Client: Which surface does this nanobody cover on its target, an HNH endonuclease from Holdemanella?

Target: MYKSKRSQATDIDLKTRKLVKERDQMCIFCGSTYRIELAHTILSRNNGGLGCEKNLVCACQRCHRIMDSESPKGKKLREIAIKYLERIYGNIDESEVKYNAKSK

Starting nanobody: QVQLAETGGGLVQPGGARTLSCAASESISGMRFLGWYRQAPGKPRELVAEILRRRRLKYGDSLKGRFTISRDNAANTVNLQMNNLAPEDTALYYCNAIKFSLDGAYDYWGQGTQVTVSS

Computed backbone of the complex, before any changes:
């Protein structure tokens, strides 16, 4: 199956999956190790968010669903996750985690 | 409520070494960040060293190489080894732990332990 260049950039390859899972080890919100997913955080996949470590956190399936919702709790979880990543990497410009069709 | 207790402070001669230890009232395995900060009189609190769980270490400017942070999950402590101490290292040293949850990020701080390097 071939993926577009955008899908390749916004999907999460195995190297990045291993790195983020080793970094976070469990859901950053509740500590669960059950059904862990990697959540696009600074910029969503649909908005061109890269599948890179600066844009990803580990979240269990339940917390990830809440985080992606339009609810006040979802917005709060997204803010917590952004704060978490900024604590690790410092300021993260949106441009660092956004797919750019002109880049290689 | 997590409580942190620092030990190991005191008076040290220039060039000396000292290990600070921080004991936690709960398992530190649930903390995302564990660290040491310091504050000298009239100055803002500054980062000395920080661990993200197992892998990422961060040190304050010019402290890398002299100061080493480590954790002992079995003993439930976070330790700071300080070498080649100088008068500018005189400060109140605080242990810090951060827990992330569904409700927010929670910072826990110890009372601090004084390290004084004679001039």
């Amino acid at each position: 199956m071939y993926k577009s260049k955008r899908s390749q950039a916004t999907d999460i390859d195995l190297k990045t999956r291993k790195l983020v899972k080793e970094r976070d080890q469990m859901c950053i919100f509740c500590g669960s190790t059950y059904r862990i997913e990697l959540a696009h955080t600074i910029l969503s996949r649909n908005n061109g968010g890269l599948g890179c470590e600066k844009n990803l956190v580990c979240a269990c399936q339940r917390c990830h669903r809440i985080m992606d919702s339009e609810s006040p709790k979802g917005k709060k979880l997204r803010e917590i996750a952004i704060k978490y990543l900024e604590r690790i990497y410092g300021n993260i410009d949106e441009s660092e985690v956004k797919y750019n069709a002109k880049s290689k | 409520q997590v409580q942190l207790a620092e030990t190991g402070g005191g008076l040290v001669q220039p060039g000396g070494a000292r290990t600070l230890s921080c004991a936690a009232s709960e398992s530190i395995s649930g903390m995302r960040f564990l660290g040491w900060y310091r504050q000298a009189p009239g100055k803002p609190r500054e980062l000395v060293a920080e661990i993200l769980r197992r892998r990422r270490l961060k040190y304050g400017d010019s402290l890398k190489g002299r100061f080493t942070i480590s954790r002992d999950n079995a003993a439930n402590t976070v330790n700071l080894q300080m070498n080649n101490l100088a008068p500018e290292d005189t400060a109140l040293y605080y242990c810090n732990a951060i827990k992330f949850s569904l409700d927010g990020a929670y910072d826990y701080w110890g009372q601090g332990t004084q390290v004084t390097v004679s001039s």

Consultant: It covers a helix running through target Ile80, Tyr84, Arg87 and Ile88, and the neighbouring stretch from Glu22 to Phe29. Numbering is sequential along each chain. All structures and binding outcomes here are predictions, with no measurements behind them.

Client: Is F33Q/R53E/S101N a better binder than the start, worse, or equivalent?

Consultant: Far worse, by prediction. In the baseline, our best design so far, binder Phe33 in CDR1 rests on target Tyr84, Arg87 and Ile88, and Arg53 in CDR2 hydrogen-bonds to target Gln25. The mutant has no reliable placement, but losing that aromatic ring may matter.

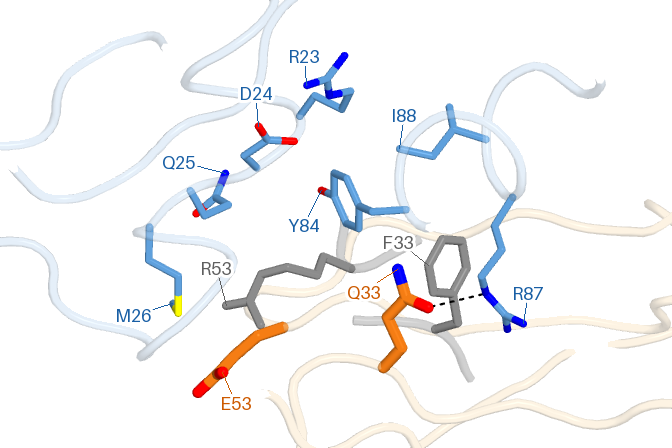
F33Q/R53E near target Gln25, Tyr84 and Arg87, with old side chains gray, new ones orange and target residues blue. Dashes in these pictures mark polar contacts in a single prediction; a bond that most other predictions lack is treated as absent in the text.

Client: Does F33Y/R56V/S101R cost us binding?

Consultant: Yes, the predicted loss is large, with no dependable pose. Tyrosine adds a hydroxyl at a largely nonpolar contact, and valine shortens CDR2's Arg56, which lay against target Ile88.

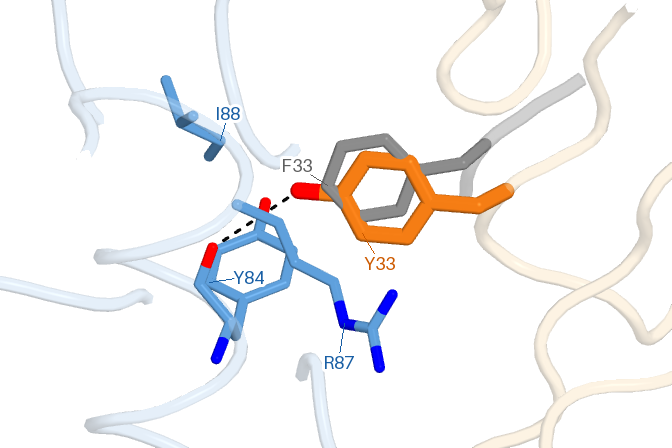
F33Y beside target Tyr84, Arg87 and Ile88.

Client: Does F33A/R54Q/F100A bind more tightly or more loosely?

Consultant: Much more loosely in the model, which cannot place it. Binder Phe100 in CDR3 covered target Ile80 and Tyr84, so removing both rings probably strips the hydrophobic centre.

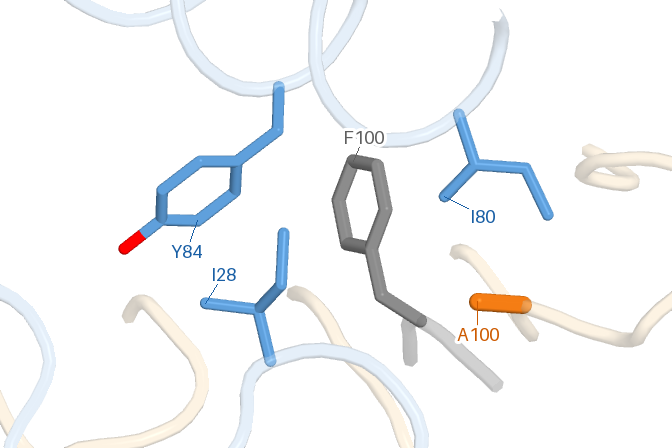
F100A beside target Ile28, Ile80 and Tyr84.

Client: Would R53G/R54G/G104L be preferred over the baseline?

Consultant: No, the baseline is predicted to bind better. Arg53's bond to target Gln25 goes, and adjacent glycines may loosen CDR2, though the pose is too uncertain to tell.

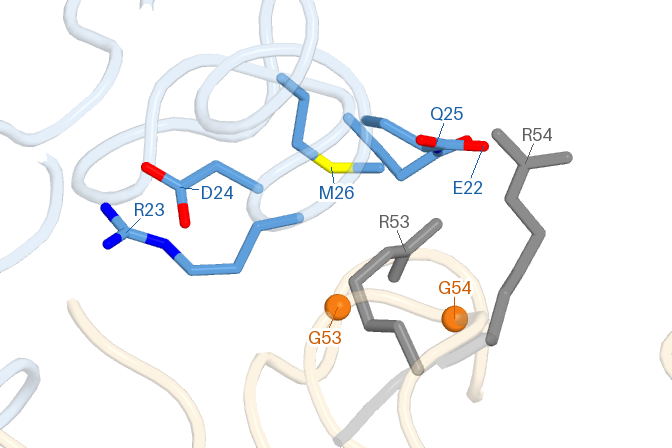
R53G/R54G near target Glu22 through Met26.

Client: Claim: F33Y/F100W/D103E is a better binder. Agree?

Consultant: Disagree; it is expected to bind far worse, and finds no settled position. Both rings that met target Tyr84 grow, so aromatic character alone seems insufficient.

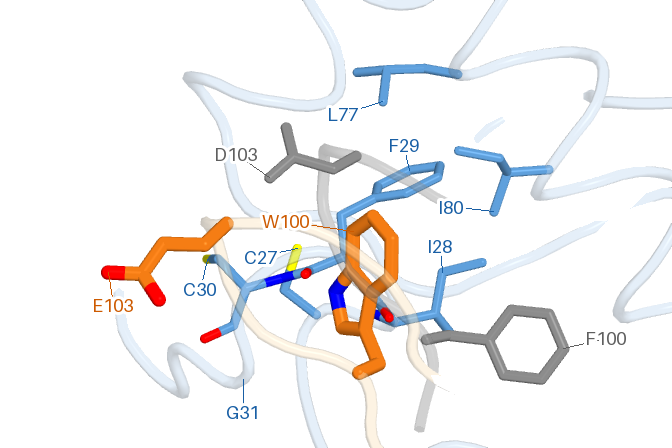
F100W/D103E overlaid on the baseline pose, near target Phe29, Leu77 and Ile80.

Client: Evaluate R53G/I98K/L102G.

Consultant: A better binder by prediction, and the new baseline. In CDR3, Gly102 gives up leucine's packing on target Phe29, Cys63 and Leu77 but keeps the backbone hydrogen bond to Phe29. Binder Lys98 lies against target Arg87, as isoleucine did, despite their like charges. Gly53 only grazes target Gln25, and binder Arg55 loses its salt bridge to target Glu22. These contacts don't explain the gain.

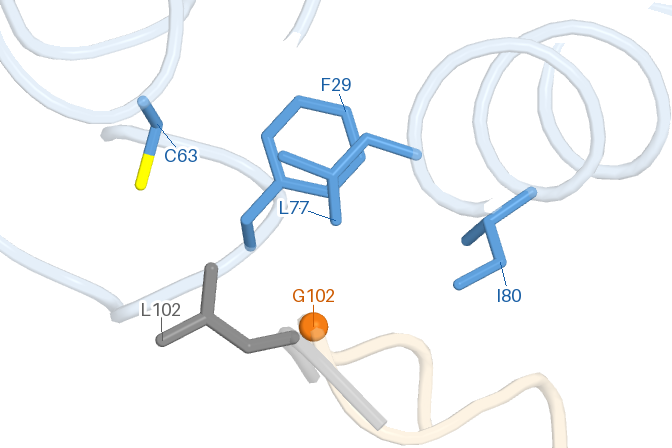
L102G beside target Phe29, Cys63 and Leu77.

Client: Do we lose anything with E50Q/F100R/G102A?

Consultant: Yes, predicted binding drops sharply, leaving no credible pose. Neutral glutamine cannot keep the salt bridge from CDR2's Glu50 to target Arg87, and arginine puts positive charge where Phe100 now meets target Lys83 and Tyr84.

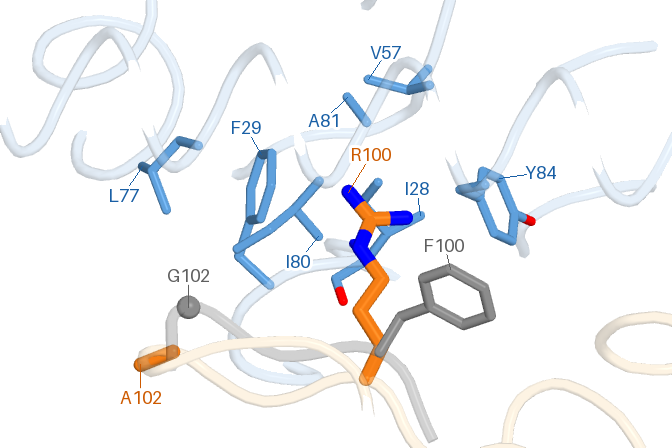
F100R/G102A overlaid on the baseline pose, near target Phe29, Ile80 and Tyr84.

Client: Is F33L/G53A/G104K tighter or looser?

Consultant: Far looser as computed, with no clear docking. Binder positions 53 and 104 only brushed the target, so I suspect leucine poorly replaces Phe33's flat ring against target Tyr84.

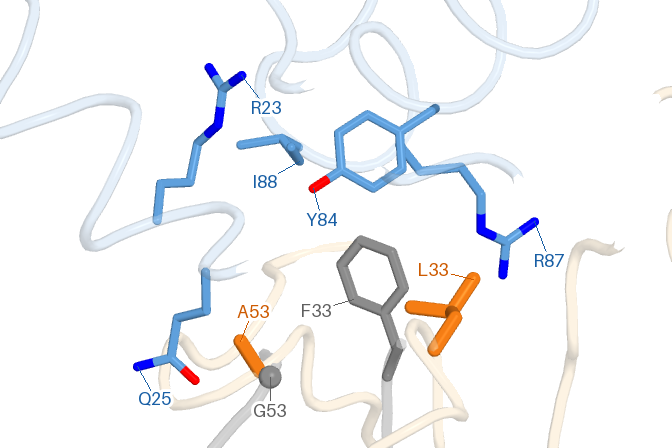
F33L/G53A near target Gln25, Tyr84 and Arg87.

Client: Should we prefer E50Q/S101W/G102W?

Consultant: No, predictions strongly favor the baseline and leave this mutant unplaced. The salt bridge to target Arg87 goes again, and two tryptophans may crowd CDR3's approach to target Phe29.

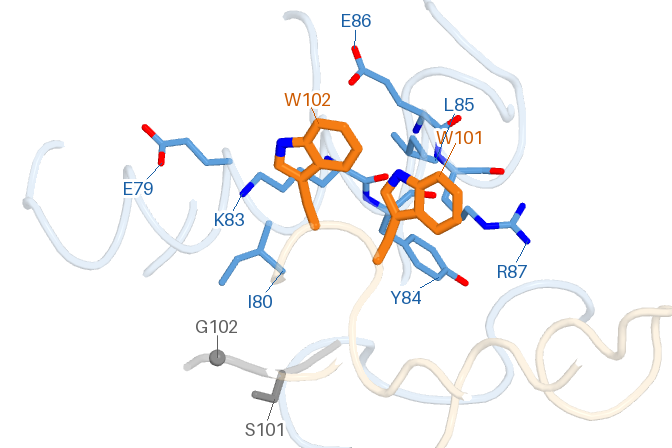
S101W/G102W overlaid on the baseline pose, near target Ile80, Lys83 and Tyr84.

Client: Claim: R32N/R54K/S101R binds better.

Consultant: Agree, it is predicted to, and becomes the baseline. CDR1's Asn32 still leans on target Tyr84 but loses arginine's hydrogen bonds to it and Asp24. Binder position 54 shifts its backbone bond from target Gln25 to Glu22. Arg101 packs against target Phe29 and Cys30, where serine hardly reached. Binder Arg56 gains target Arg23 packing, a Glu53 salt bridge and a Tyr89 hydrogen bond. These additions plausibly outweigh the losses, including binder Asp103's bond to target Lys76.

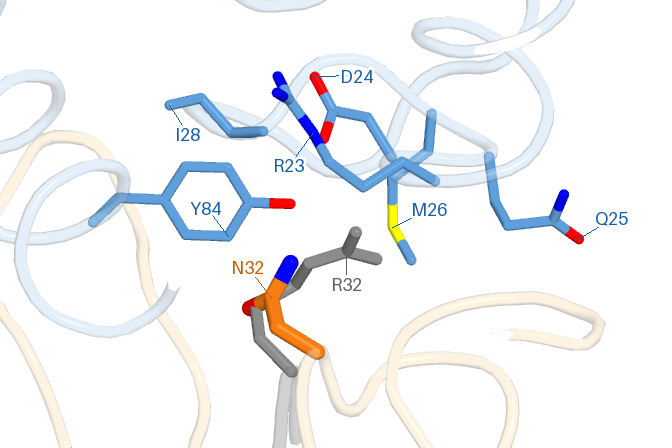
R32N near target Asp24, Ile28 and Tyr84.

Client: How does R55T/K99R/A105E compare?

Consultant: It is predicted to be equivalent, so the baseline stays. Binder position 55 only skims target Glu22 either way, position 99 makes no lasting contact, and Glu105 in CDR3 just reaches target Lys83.

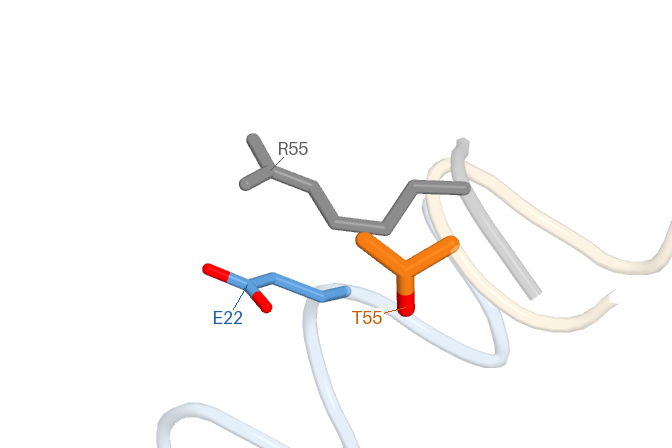
R55T beside target Glu22.

Client: Is there a cost to G30S/E50D/L52I?

Consultant: Yes, a large predicted one. Binder Ser30 grazes target Met26 as glycine did, and Asp50 still pairs with target Arg87. Ile52 keeps target Ile88, but it and binder Arg56 lose target Arg23. Perhaps the shorter acid and earlier branching shift CDR2.

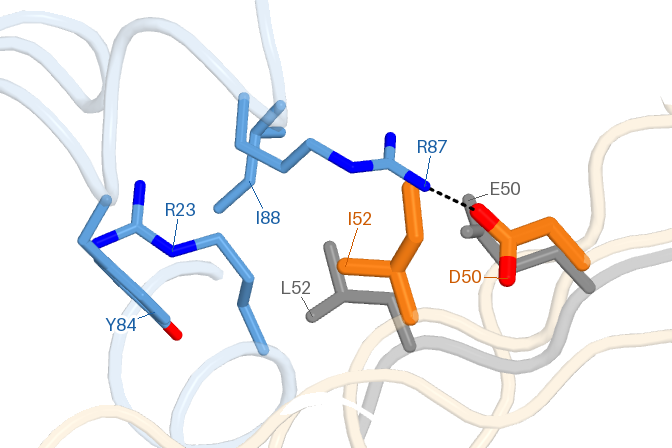
E50D/L52I near target Arg23, Arg87 and Ile88.

Client: Does F33Y/L52R/F100L hold more tightly or more loosely?

Consultant: Much more loosely, by prediction, with no trustworthy pose. Both rings on target Tyr84 change, and binder Arg52 brings positive charge where leucine touched target Arg23 and Ile88.

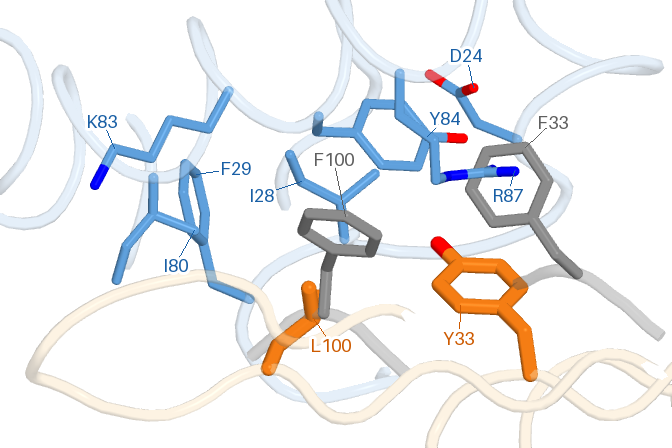
F33Y/F100L near target Ile80, Tyr84 and Arg87.

Client: Would you choose S29G/K54D/G102E?

Consultant: No, the baseline is expected to bind better. Binder Glu102 keeps the backbone bond to target Phe29, packs there and adds a salt bridge to target Arg62. However, Asp54 loses the backbone bond to target Glu22, possibly through repulsion, and binder Arg56 releases target Tyr89. Position 29 stays marginal. A new salt bridge guarantees nothing.

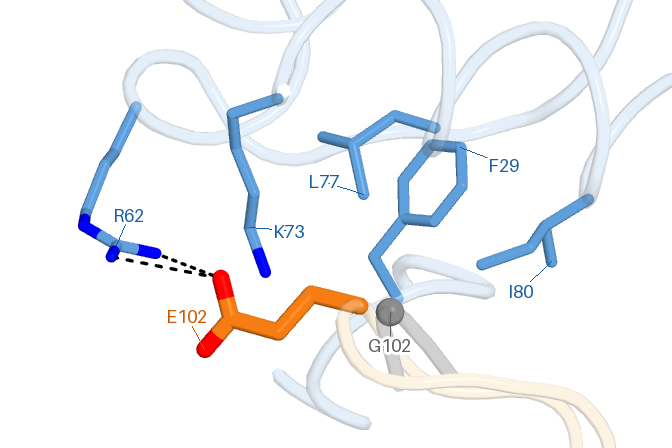
G102E near target Phe29 and Arg62.

Client: Claim: F33Y/L52V/K54G improves binding.

Consultant: Disagree; it is modelled as far worse, with an unresolved pose. Valine may fall short of target Ile88, and Tyr33 again accompanies a large loss.

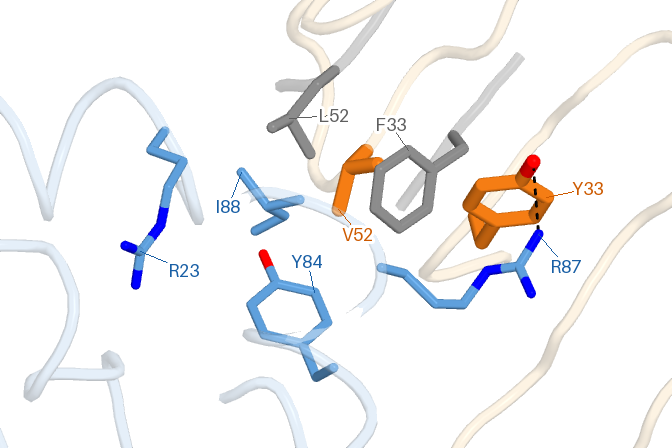
F33Y/L52V near target Arg23, Tyr84 and Ile88.

Client: Evaluate F33H/L52I/R56E.

Consultant: A far worse binder by prediction, with no convincing placement. Reversing Arg56's charge would make it repel its partner, target Glu53, while two hydrophobic contacts also change.

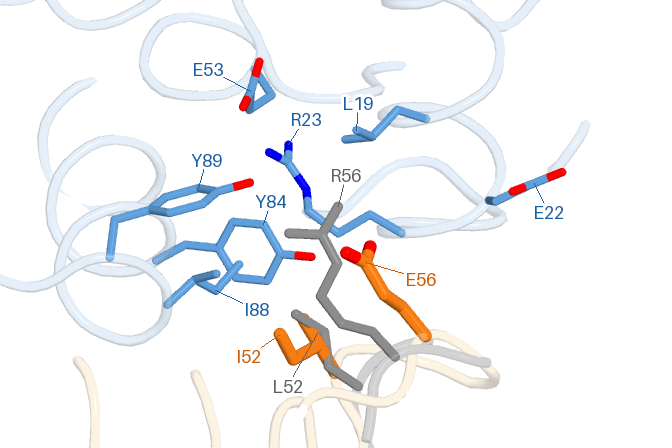
L52I/R56E near target Glu53, Ile88 and Tyr89.

Client: Does R55T/G104L/A105E cost us binding?

Consultant: No, it gains greatly in predicted binding and is carried forward. Thr55 now nestles against target Arg23. Glu105, where alanine made no lasting contact, packs on target Ile80 and Lys83 and forms a salt bridge with the latter. Binder Asn32 and Lys54 gain bonds to the backbone of target Ile28 and Arg23, respectively. Binder Leu52 trades target Arg23 for Arg87, and Phe33 leaves target Ile88.

R55T and A105E made no net difference alongside K99R, so dropping that change or adding Leu104 matters. Leu104 has no stable target contact, but might shape CDR3.

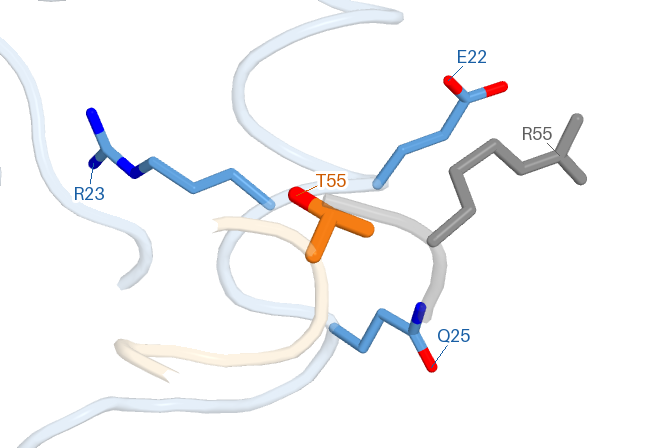
R55T near target Glu22, Arg23 and Gln25.

Client: Which design is best overall?

Consultant: That one, with a confident modelled interface and far better predicted binding than the start. It carries R32N/R53G/R54K/R55T/I98K/S101R/L102G/G104L/A105E.

Final nanobody: QVQLAETGGGLVQPGGARTLSCAASESISGMNFLGWYRQAPGKPRELVAEILGKTRLKYGDSLKGRFTISRDNAANTVNLQMNNLAPEDTALYYCNAKKFRGDLEYDYWGQGTQVTVSS

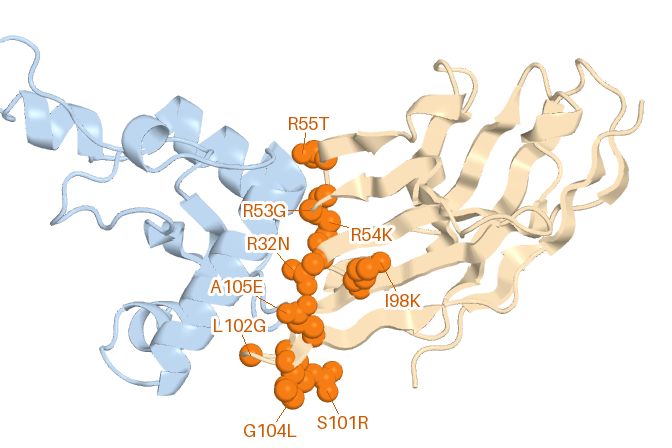
The final complex, with target pale blue, binder pale orange and changed side chains as orange spheres.

Client: What does this target want from a binder?

Consultant: The predictions favor phenylalanines at binder positions 33 and 100 against target Tyr84, and Leu52 on target Arg87 and Ile88. Around these, they favor complementary charges: binder Glu50 with target Arg87, Arg56 with Glu53, Asp103 with Lys76, and Glu105 with Lys83. Framework Tyr37 also hydrogen-bonds to target Arg87, while binder Asn32, Lys54 and Gly102 bond to the target's backbone.

They disfavor replacing either phenylalanine, even with another aromatic, reshaping Leu52, shortening or neutralizing Glu50, and putting acids at binder positions 54 or 56. Every mutant combines changes, so each preference remains an inference.